# Substitutions in a nanobody designed against a DUF2249 protein

The target is a DUF2249 domain-containing protein from Gammaproteobacteria.

Target sequence: MCKEIILDVHEMQSPEPMEVVMKGLENLKQGEYLRMLHRMQPFPLYDILLDNGFRYKVTDGEYGFDIYMWFAKDKKTGELIKSLI

Starting nanobody, numbered sequentially along the chain: QVQLVESGGGSVQAGGSLRLSCAASGSTYRFKAMAWFRQAPGKGREGVAVINEYTYYADAVKGRFTISQDNAKNTLYLQMNSLKPEDTAMYYCAASPFRFRMDSISKADFFTYWGQGTQVTVSS

Here is the predicted structure of the unmutated complex.
């Protein structure tokens, strides 16, 4: 169905998590979503996501926070992610 | 495959001018922003100028440096006038496929493509 791409950055130090997620977003395709496993919330990322046609959802995660990211126009992926919480 | 290659660096006396160029190849039509960063020995990398829909400059270079690019985003330029010894650094060309608001010039993390740098040395 939708493809999950995991970005495990929980042991990385700045700026590596941002570099990883930016590359993930550049490569993201319709029907895919990113799930970033992070120790902290990457607040500077959120405006970039909204400005570039993405949506995101933050949940509690194993290492602190999981940040889900997908194309705003990909309604099926968005509906799937909302059903996963 | 994106490549960024800087040129135009060199040695110049204080008060002089240099023009840096950055040749970009690959899927360059996807760039939403391009920038020049610099790094002096023993210091962190700092933003110098960014161009997207607008141009942004670090306070230290305002009025002396001008960033520009061609319409195809294949070549980025930095015209550097009234150079000072404090401008001595390795200068890096950078690009991003993402839009972002610039309220500060120091957003290196948002640039995903980088050149290898060109050295600028300004002597007294």
């Amino acid at each position: 169905m939708c493809k999950e791409i995991i970005l495990d950055v929980h042991e990385m130090q700045s700026p590596e998590p941002m570099e990883v997620v930016m590359k993930g977003l550049e490569n993201l395709k319709q029907g895919e979503y990113l799930r970033m496993l992070h120790r902290m919330q990457p607040f500077p990322l959120y405006d970039i996501l909204l400005d570039n046609g993405f949506r995101y959802k933050v949940t509690d995660g194993e290492y602190g926070f999981d940040i889900y990211m997908w194309f705003a126009k990909d309604k099926k992926t968005g509906e799937l992610i909302k059903s996963l919480i | 495959q994106v490549q960024l290659v800087e040129s135009g660096g060199g040695s110049v006396q204080a008060g002089g001018s240099l023009r840096l160029s950055c040749a970009a190849s690959g899927s360059t039509y996807r760039f939403k922003a391009m920038a020049w960063f610099r790094q002096a020995p023993g210091k962190g990398r700092e933003g110098v100028a960014v161009i997207n829909e607008y141009t942004y400059y670090a306070d230290a270079v305002k009025g002396r440096f001008t960033i520009s690019q061609d319409n195809a985003k294949n070549t980025l330029y930095l015209q550097m006038n009234s150079l000072k010894p404090e401008d001595t650094a390795m200068y890096y060309c950078a690009a991003s496929p993402f839009r972002f608001r610039m309220d500060s010039i120091s957003k290196a993390d948002f640039f995903t493509y980088w050149g290898q740098g060109t050295q600028v040395t300004v002597s007294s």

Every structure and binding outcome described here is computed rather than measured.

## Trial 1: F98I

Can isoleucine stand in for F98 in the binder's CDR3 loop?

Prediction: F98I scores far below the parent sequence. F98 rests against target M22, L25, E26 and N52, whereas the variant cannot be placed reliably. Hydrophobicity alone seems insufficient here.

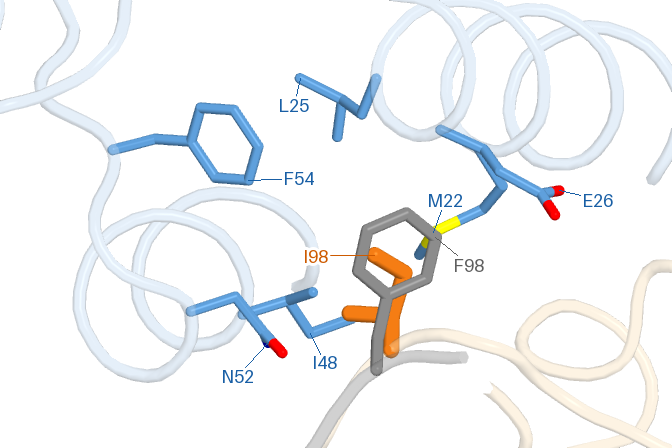
F98I, with the old side chain gray, the new one orange, and target M22, L25, E26 and N52 among the blue residues. These views use one predicted model apiece and draw its polar contacts as dashes; only those that persist from model to model count as bonds in the text.

## Trial 2: F98M and Y113R

What if CDR3 takes a flexible methionine and a positive charge?

Prediction: F98M with Y113R scores below the parent sequence. M98 keeps target M22, L25 and N52, trading E26 for I48 and F54. R113 replaces a hydrogen bond to target E26 with a salt bridge, and binder T112 gains contacts with target K23 and E26. However, R113 also lies near the positive K23. Repulsion or the loss of either ring may outweigh the gains.

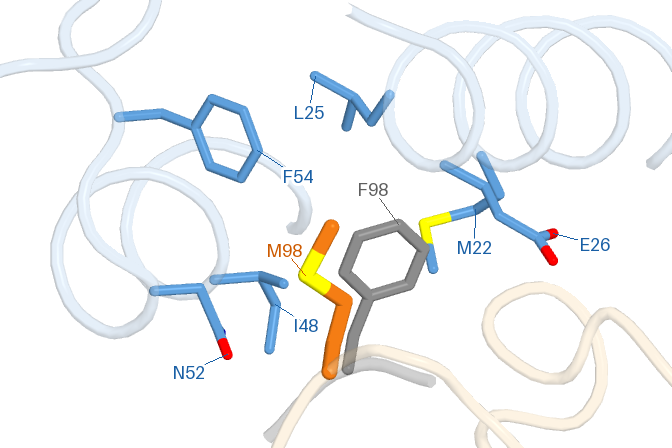
F98M beside target M22, L25, I48, N52 and F54.

## Trial 3: F98M and F110M

How do two methionines compare with two CDR3 phenylalanines?

Prediction: Together, F98M and F110M score far below the parent sequence. Binder F110 covers target M18, M22 and I48, sharing M22 with F98. Without these rings no dependable complex emerges, perhaps because flexible chains define the surface less well.

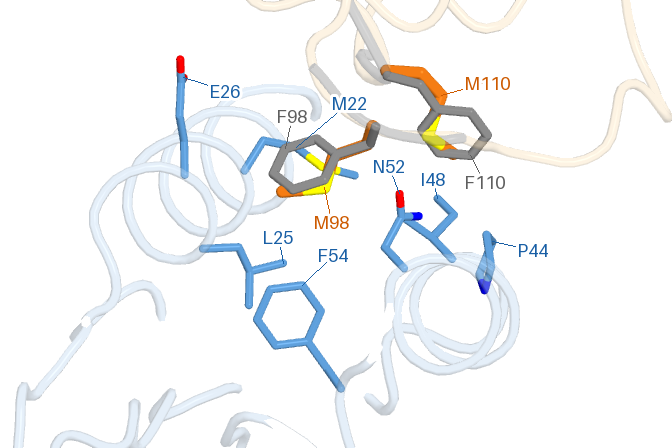
F98M and F110M among target M22, L25, P44 and I48.

## Trial 4: F98W

What does a larger ring do at binder position 98?

Prediction: F98W scores below the parent sequence. Phenylalanine's fit against target M22, L25, E26 and N52 gives way to an uncertain placement. The drop is smaller than with isoleucine, suggesting that aromatic character helps but tryptophan is too bulky.

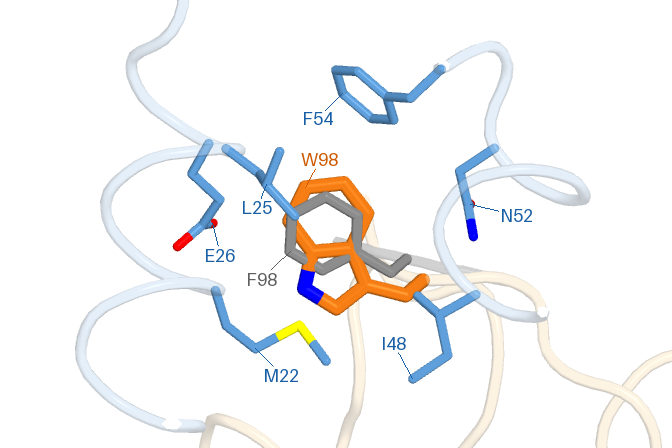
F98W near target M22, L25, E26 and N52.

## Trial 5: Y113N

Can a smaller hydrogen-bonding residue replace Y113 in CDR3?

Prediction: With Y113N, the design scores below the parent sequence. Tyrosine lies against target E26 and hydrogen-bonds to it. Asparagine, probably too short, makes no lasting contact, although binder F100 now settles on target I48.

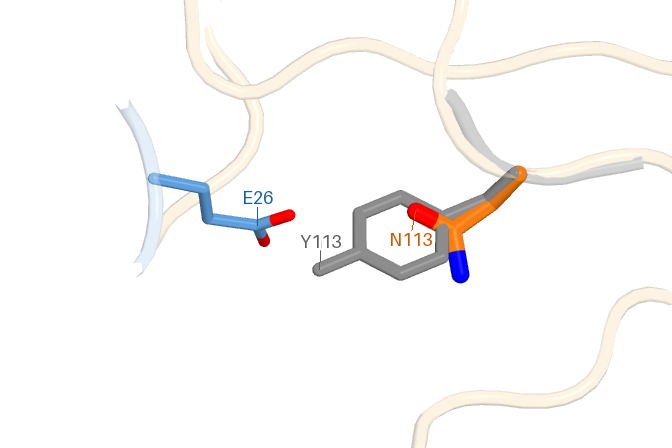
Y113N beside target E26.

## Trial 6: F98G

What happens when binder position 98 has no side chain?

Prediction: F98G scores far below the parent sequence. Glycine removes the ring that meets target M22, L25, E26 and N52, and may also loosen the loop. The binder's position becomes uncertain.

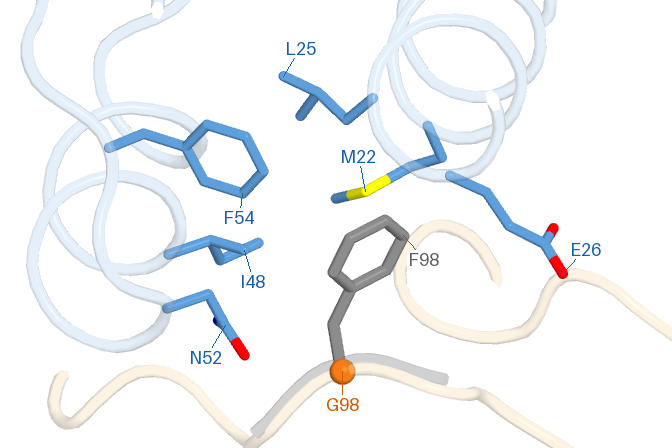
F98G overlaid on the parent pose, near target M22, L25, E26 and N52.

## Trial 7: F98R and D109E

How does CDR3 respond to an added arginine and a longer acid?

Prediction: The pair F98R and D109E scores far below the parent sequence. Binder D109 touches target P15 and M18 beforehand, but the variant has no trustworthy arrangement. Putting a charge in F98's place beside target M22 and L25 is a plausible cause, though this trial cannot separate the substitutions.

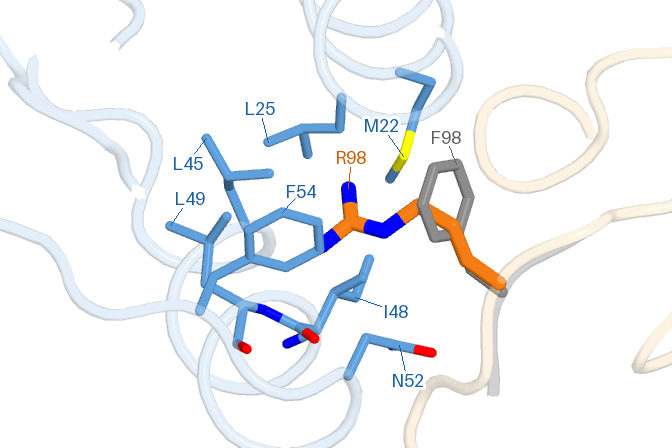
F98R overlaid on the parent pose, among target M22, L25, L45, I48 and L49.

## Trial 8: F100Y

Does adding a hydroxyl to F100 in CDR3 matter?

Prediction: F100Y scores below the parent sequence. Phenylalanine only grazes target I48, yet with tyrosine the complex is no longer modelled with confidence. So slight a contact does not explain the result.

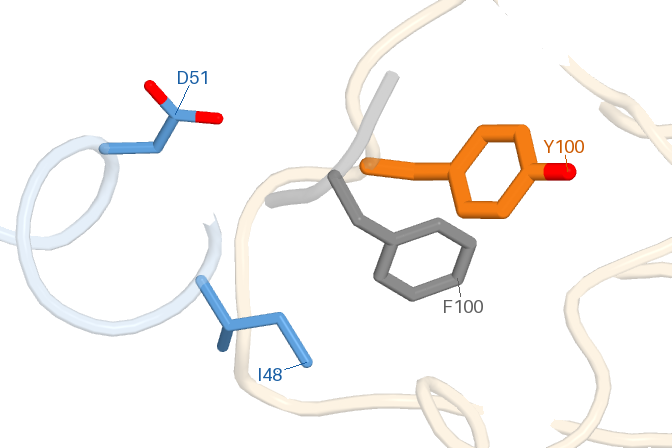
F100Y near target I48 and D51.

## Trial 9: F98N

Could a polar amide suit binder position 98?

Prediction: F98N scores far below the parent sequence. No settled interface remains. Target E26 and N52 offer polar partners, but asparagine probably cannot replace the ring's coverage of target M22 and L25.

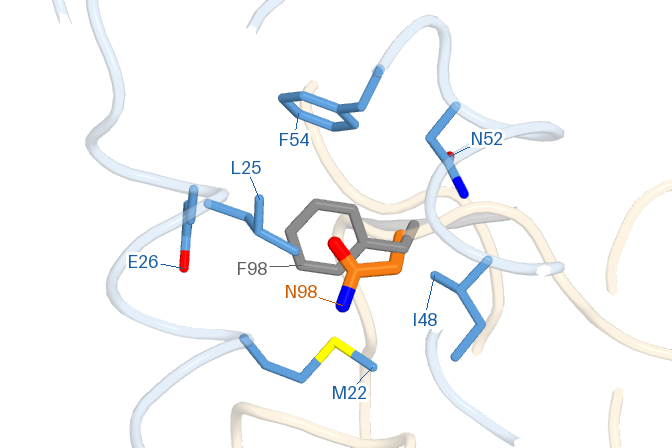
F98N superimposed on the parent pose, with target M22, L25, E26 and N52.

## Trial 10: F98H and T112K

What about a polar ring and a lysine in CDR3?

Prediction: Combining F98H with T112K scores far below the parent sequence. F98 and T112 both touch target M22, and the variant finds no convincing placement. Either replacement could be too polar for that methionine.

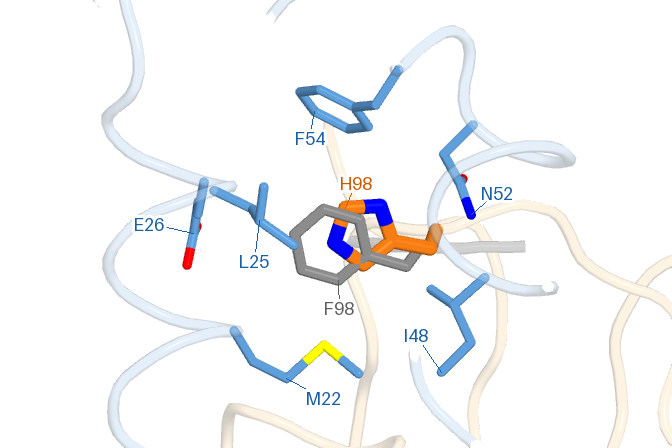
F98H superimposed on the parent pose, with target M22, L25, E26 and N52.

## Trial 11: D109E

What does lengthening this CDR3 acid do by itself?

Prediction: D109E scores above the parent sequence and is carried forward. E109 still touches target P15 and M18, while binder F98 gains target F54 and binder R101 forms a salt bridge with target D47. The extra methylene may let the loop seat differently. This also points to F98R as the likely liability in trial 7.

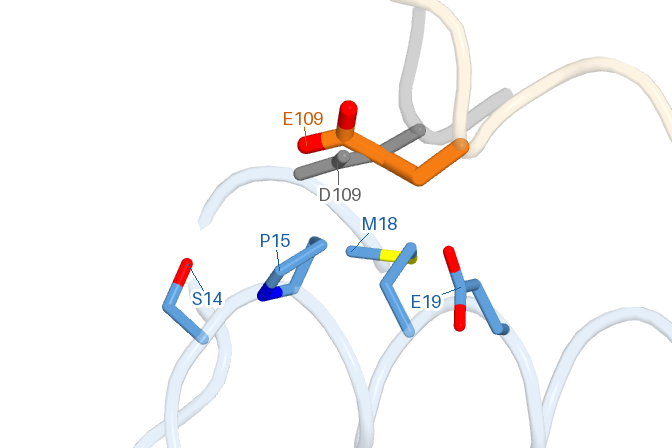
D109E beside target S14, P15, M18 and E19.

## Trial 12: F100N and R101P

How do asparagine and proline fare as CDR3 neighbours?

Prediction: F100N with R101P scores below the parent sequence. N100 loses a glancing contact with target I48. P101 reaches I48 but gives up arginine's salt bridges to target D47 and D51, and binder F110 loses target M18. Any of these losses could contribute.

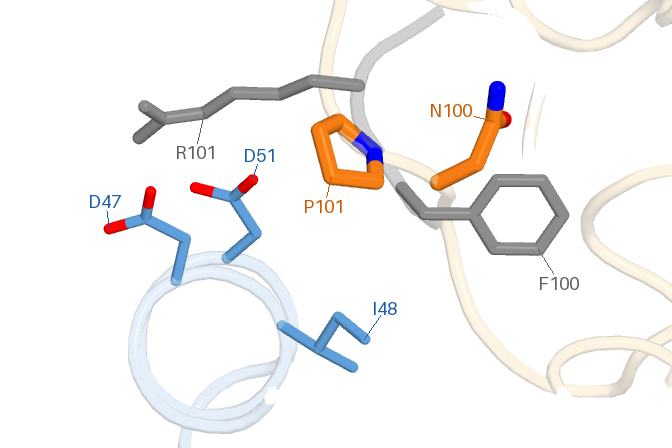
R101P and F100N near target D47, I48 and D51.

## Trial 13: F98N and Y113Q

With E109 in place, can amides replace two CDR3 rings?

Prediction: F98N and Y113Q score far below the parent sequence. F98 normally nestles among target M22, L25 and F54, and Y113 hydrogen-bonds to target E26. The variant has no reliable fit, echoing F98N alone.

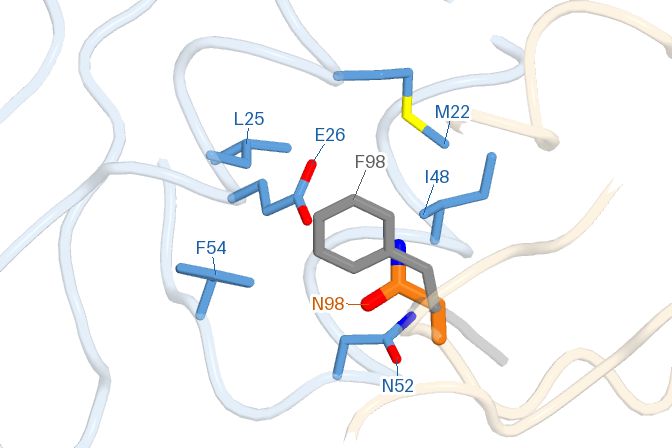
F98N overlaid on the parent pose, near target M22, L25, N52 and F54.

## Trial 14: R99E and T112E

What follows from making CDR3 more negative?

Prediction: R99E plus T112E scores far below the parent sequence. The backbone of R99 hydrogen-bonds to target N52, while T112 touches target M22 and hydrogen-bonds to E26. With both glutamates the placement is doubtful, possibly through repulsion from target acids such as E26 and D51.

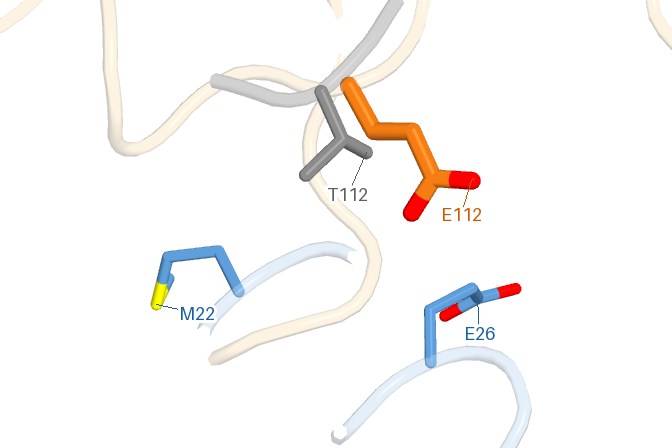
T112E beside target M22 and E26.

## Trial 15: T112L

How does a hydrophobic side chain compare with T112 in CDR3?

Prediction: T112L scores above the parent sequence and is kept alongside D109E. Leucine gives up the hydrogen bond to target E26 but lies against M22, K23 and E26, and binder F100 gains a steady contact with target I48. Lysine and glutamate have nonpolar stems, so broader packing may repay the lost bond.

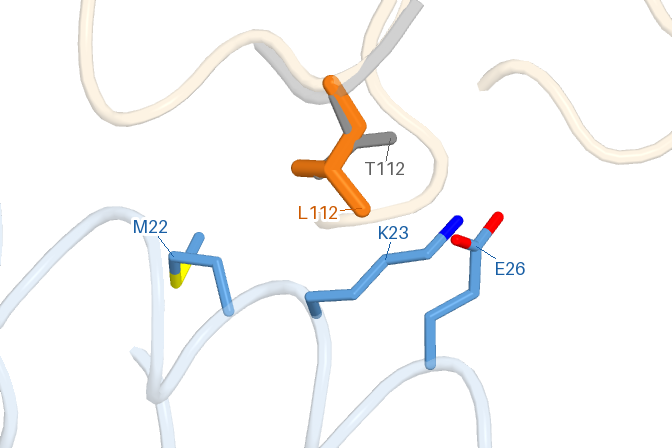
T112L with target M22, K23 and E26.

## Trial 16: R30Y and R99T

What happens if CDR1 and CDR3 each lose an arginine?

Prediction: R30Y with R99T scores about level with the parent sequence, which is retained. Neither residue at binder position 30 holds a steady contact, and T99 preserves the backbone hydrogen bond to target N52, which apparently needs no arginine. Binder R101 loses target D47 without an evident net cost.

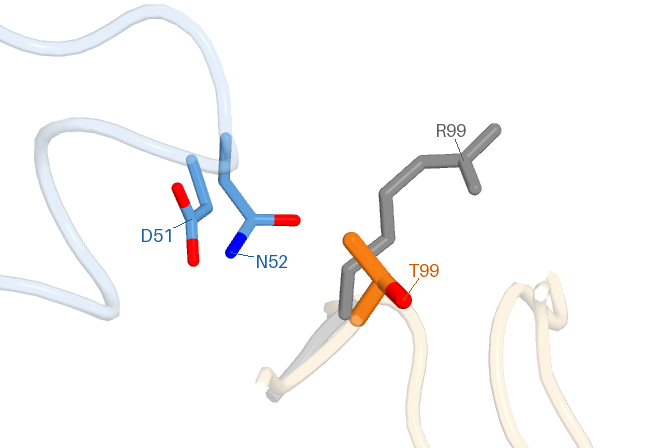
R99T near target D51 and N52.

## Trial 17: Y29S and F110Y

What comes of removing a CDR1 ring and adding a CDR3 hydroxyl?

Prediction: Y29S with F110Y scores above the parent sequence, and both are kept. Binder position 29 has no steady contact before or after, and Y110 touches target M18 and I48 just as F110 does. These contacts do not explain the gain, and neither substitution can be credited alone.

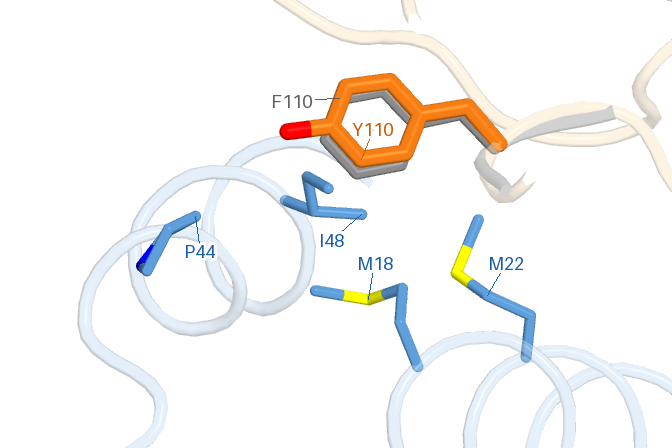
F110Y among target M18, M22, P44 and I48.

## The design with Y29S, D109E, F110Y and T112L

The best design carries these four substitutions, has a confidently modelled interface and scores far above the starting nanobody.

Final sequence: QVQLVESGGGSVQAGGSLRLSCAASGSTSRFKAMAWFRQAPGKGREGVAVINEYTYYADAVKGRFTISQDNAKNTLYLQMNSLKPEDTAMYYCAASPFRFRMDSISKAEYFLYWGQGTQVTVSS

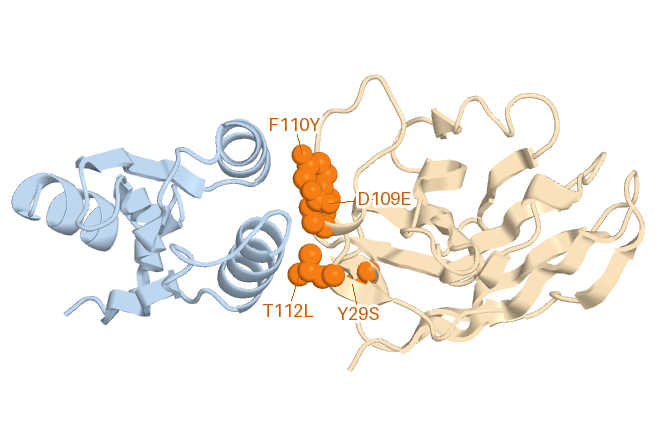
The final complex, with the target pale blue, the binder pale orange and the substituted side chains as orange spheres.

## What this target wants from a binder

The predictions favor a CDR3 that lays rings and nonpolar side chains across the target's helical residues M18, M22, L25 and I48. Binder position 98 is best left as phenylalanine: every variant replacing it scores lower, whether the new residue is smaller, larger, polar or charged.

Around that ring, the favored binder has an aromatic residue at 110 over target M18 and I48, leucine at 112 against target M22 and E26, and glutamate at 109 beside target P15 and M18.

Polar contacts complete the modelled interface. Target E26 takes a hydrogen bond from binder Y113 and a salt bridge from binder R30. Binder R101 pairs with target D51, and the backbone at binder position 99 bonds to target N52.

The predictions argue against shortening binder Y113 to asparagine or adding a hydroxyl to F100. On the evidence of paired substitutions, they also disfavor making binder positions 99 and 112 acidic, or replacing F100 and R101 with asparagine and proline.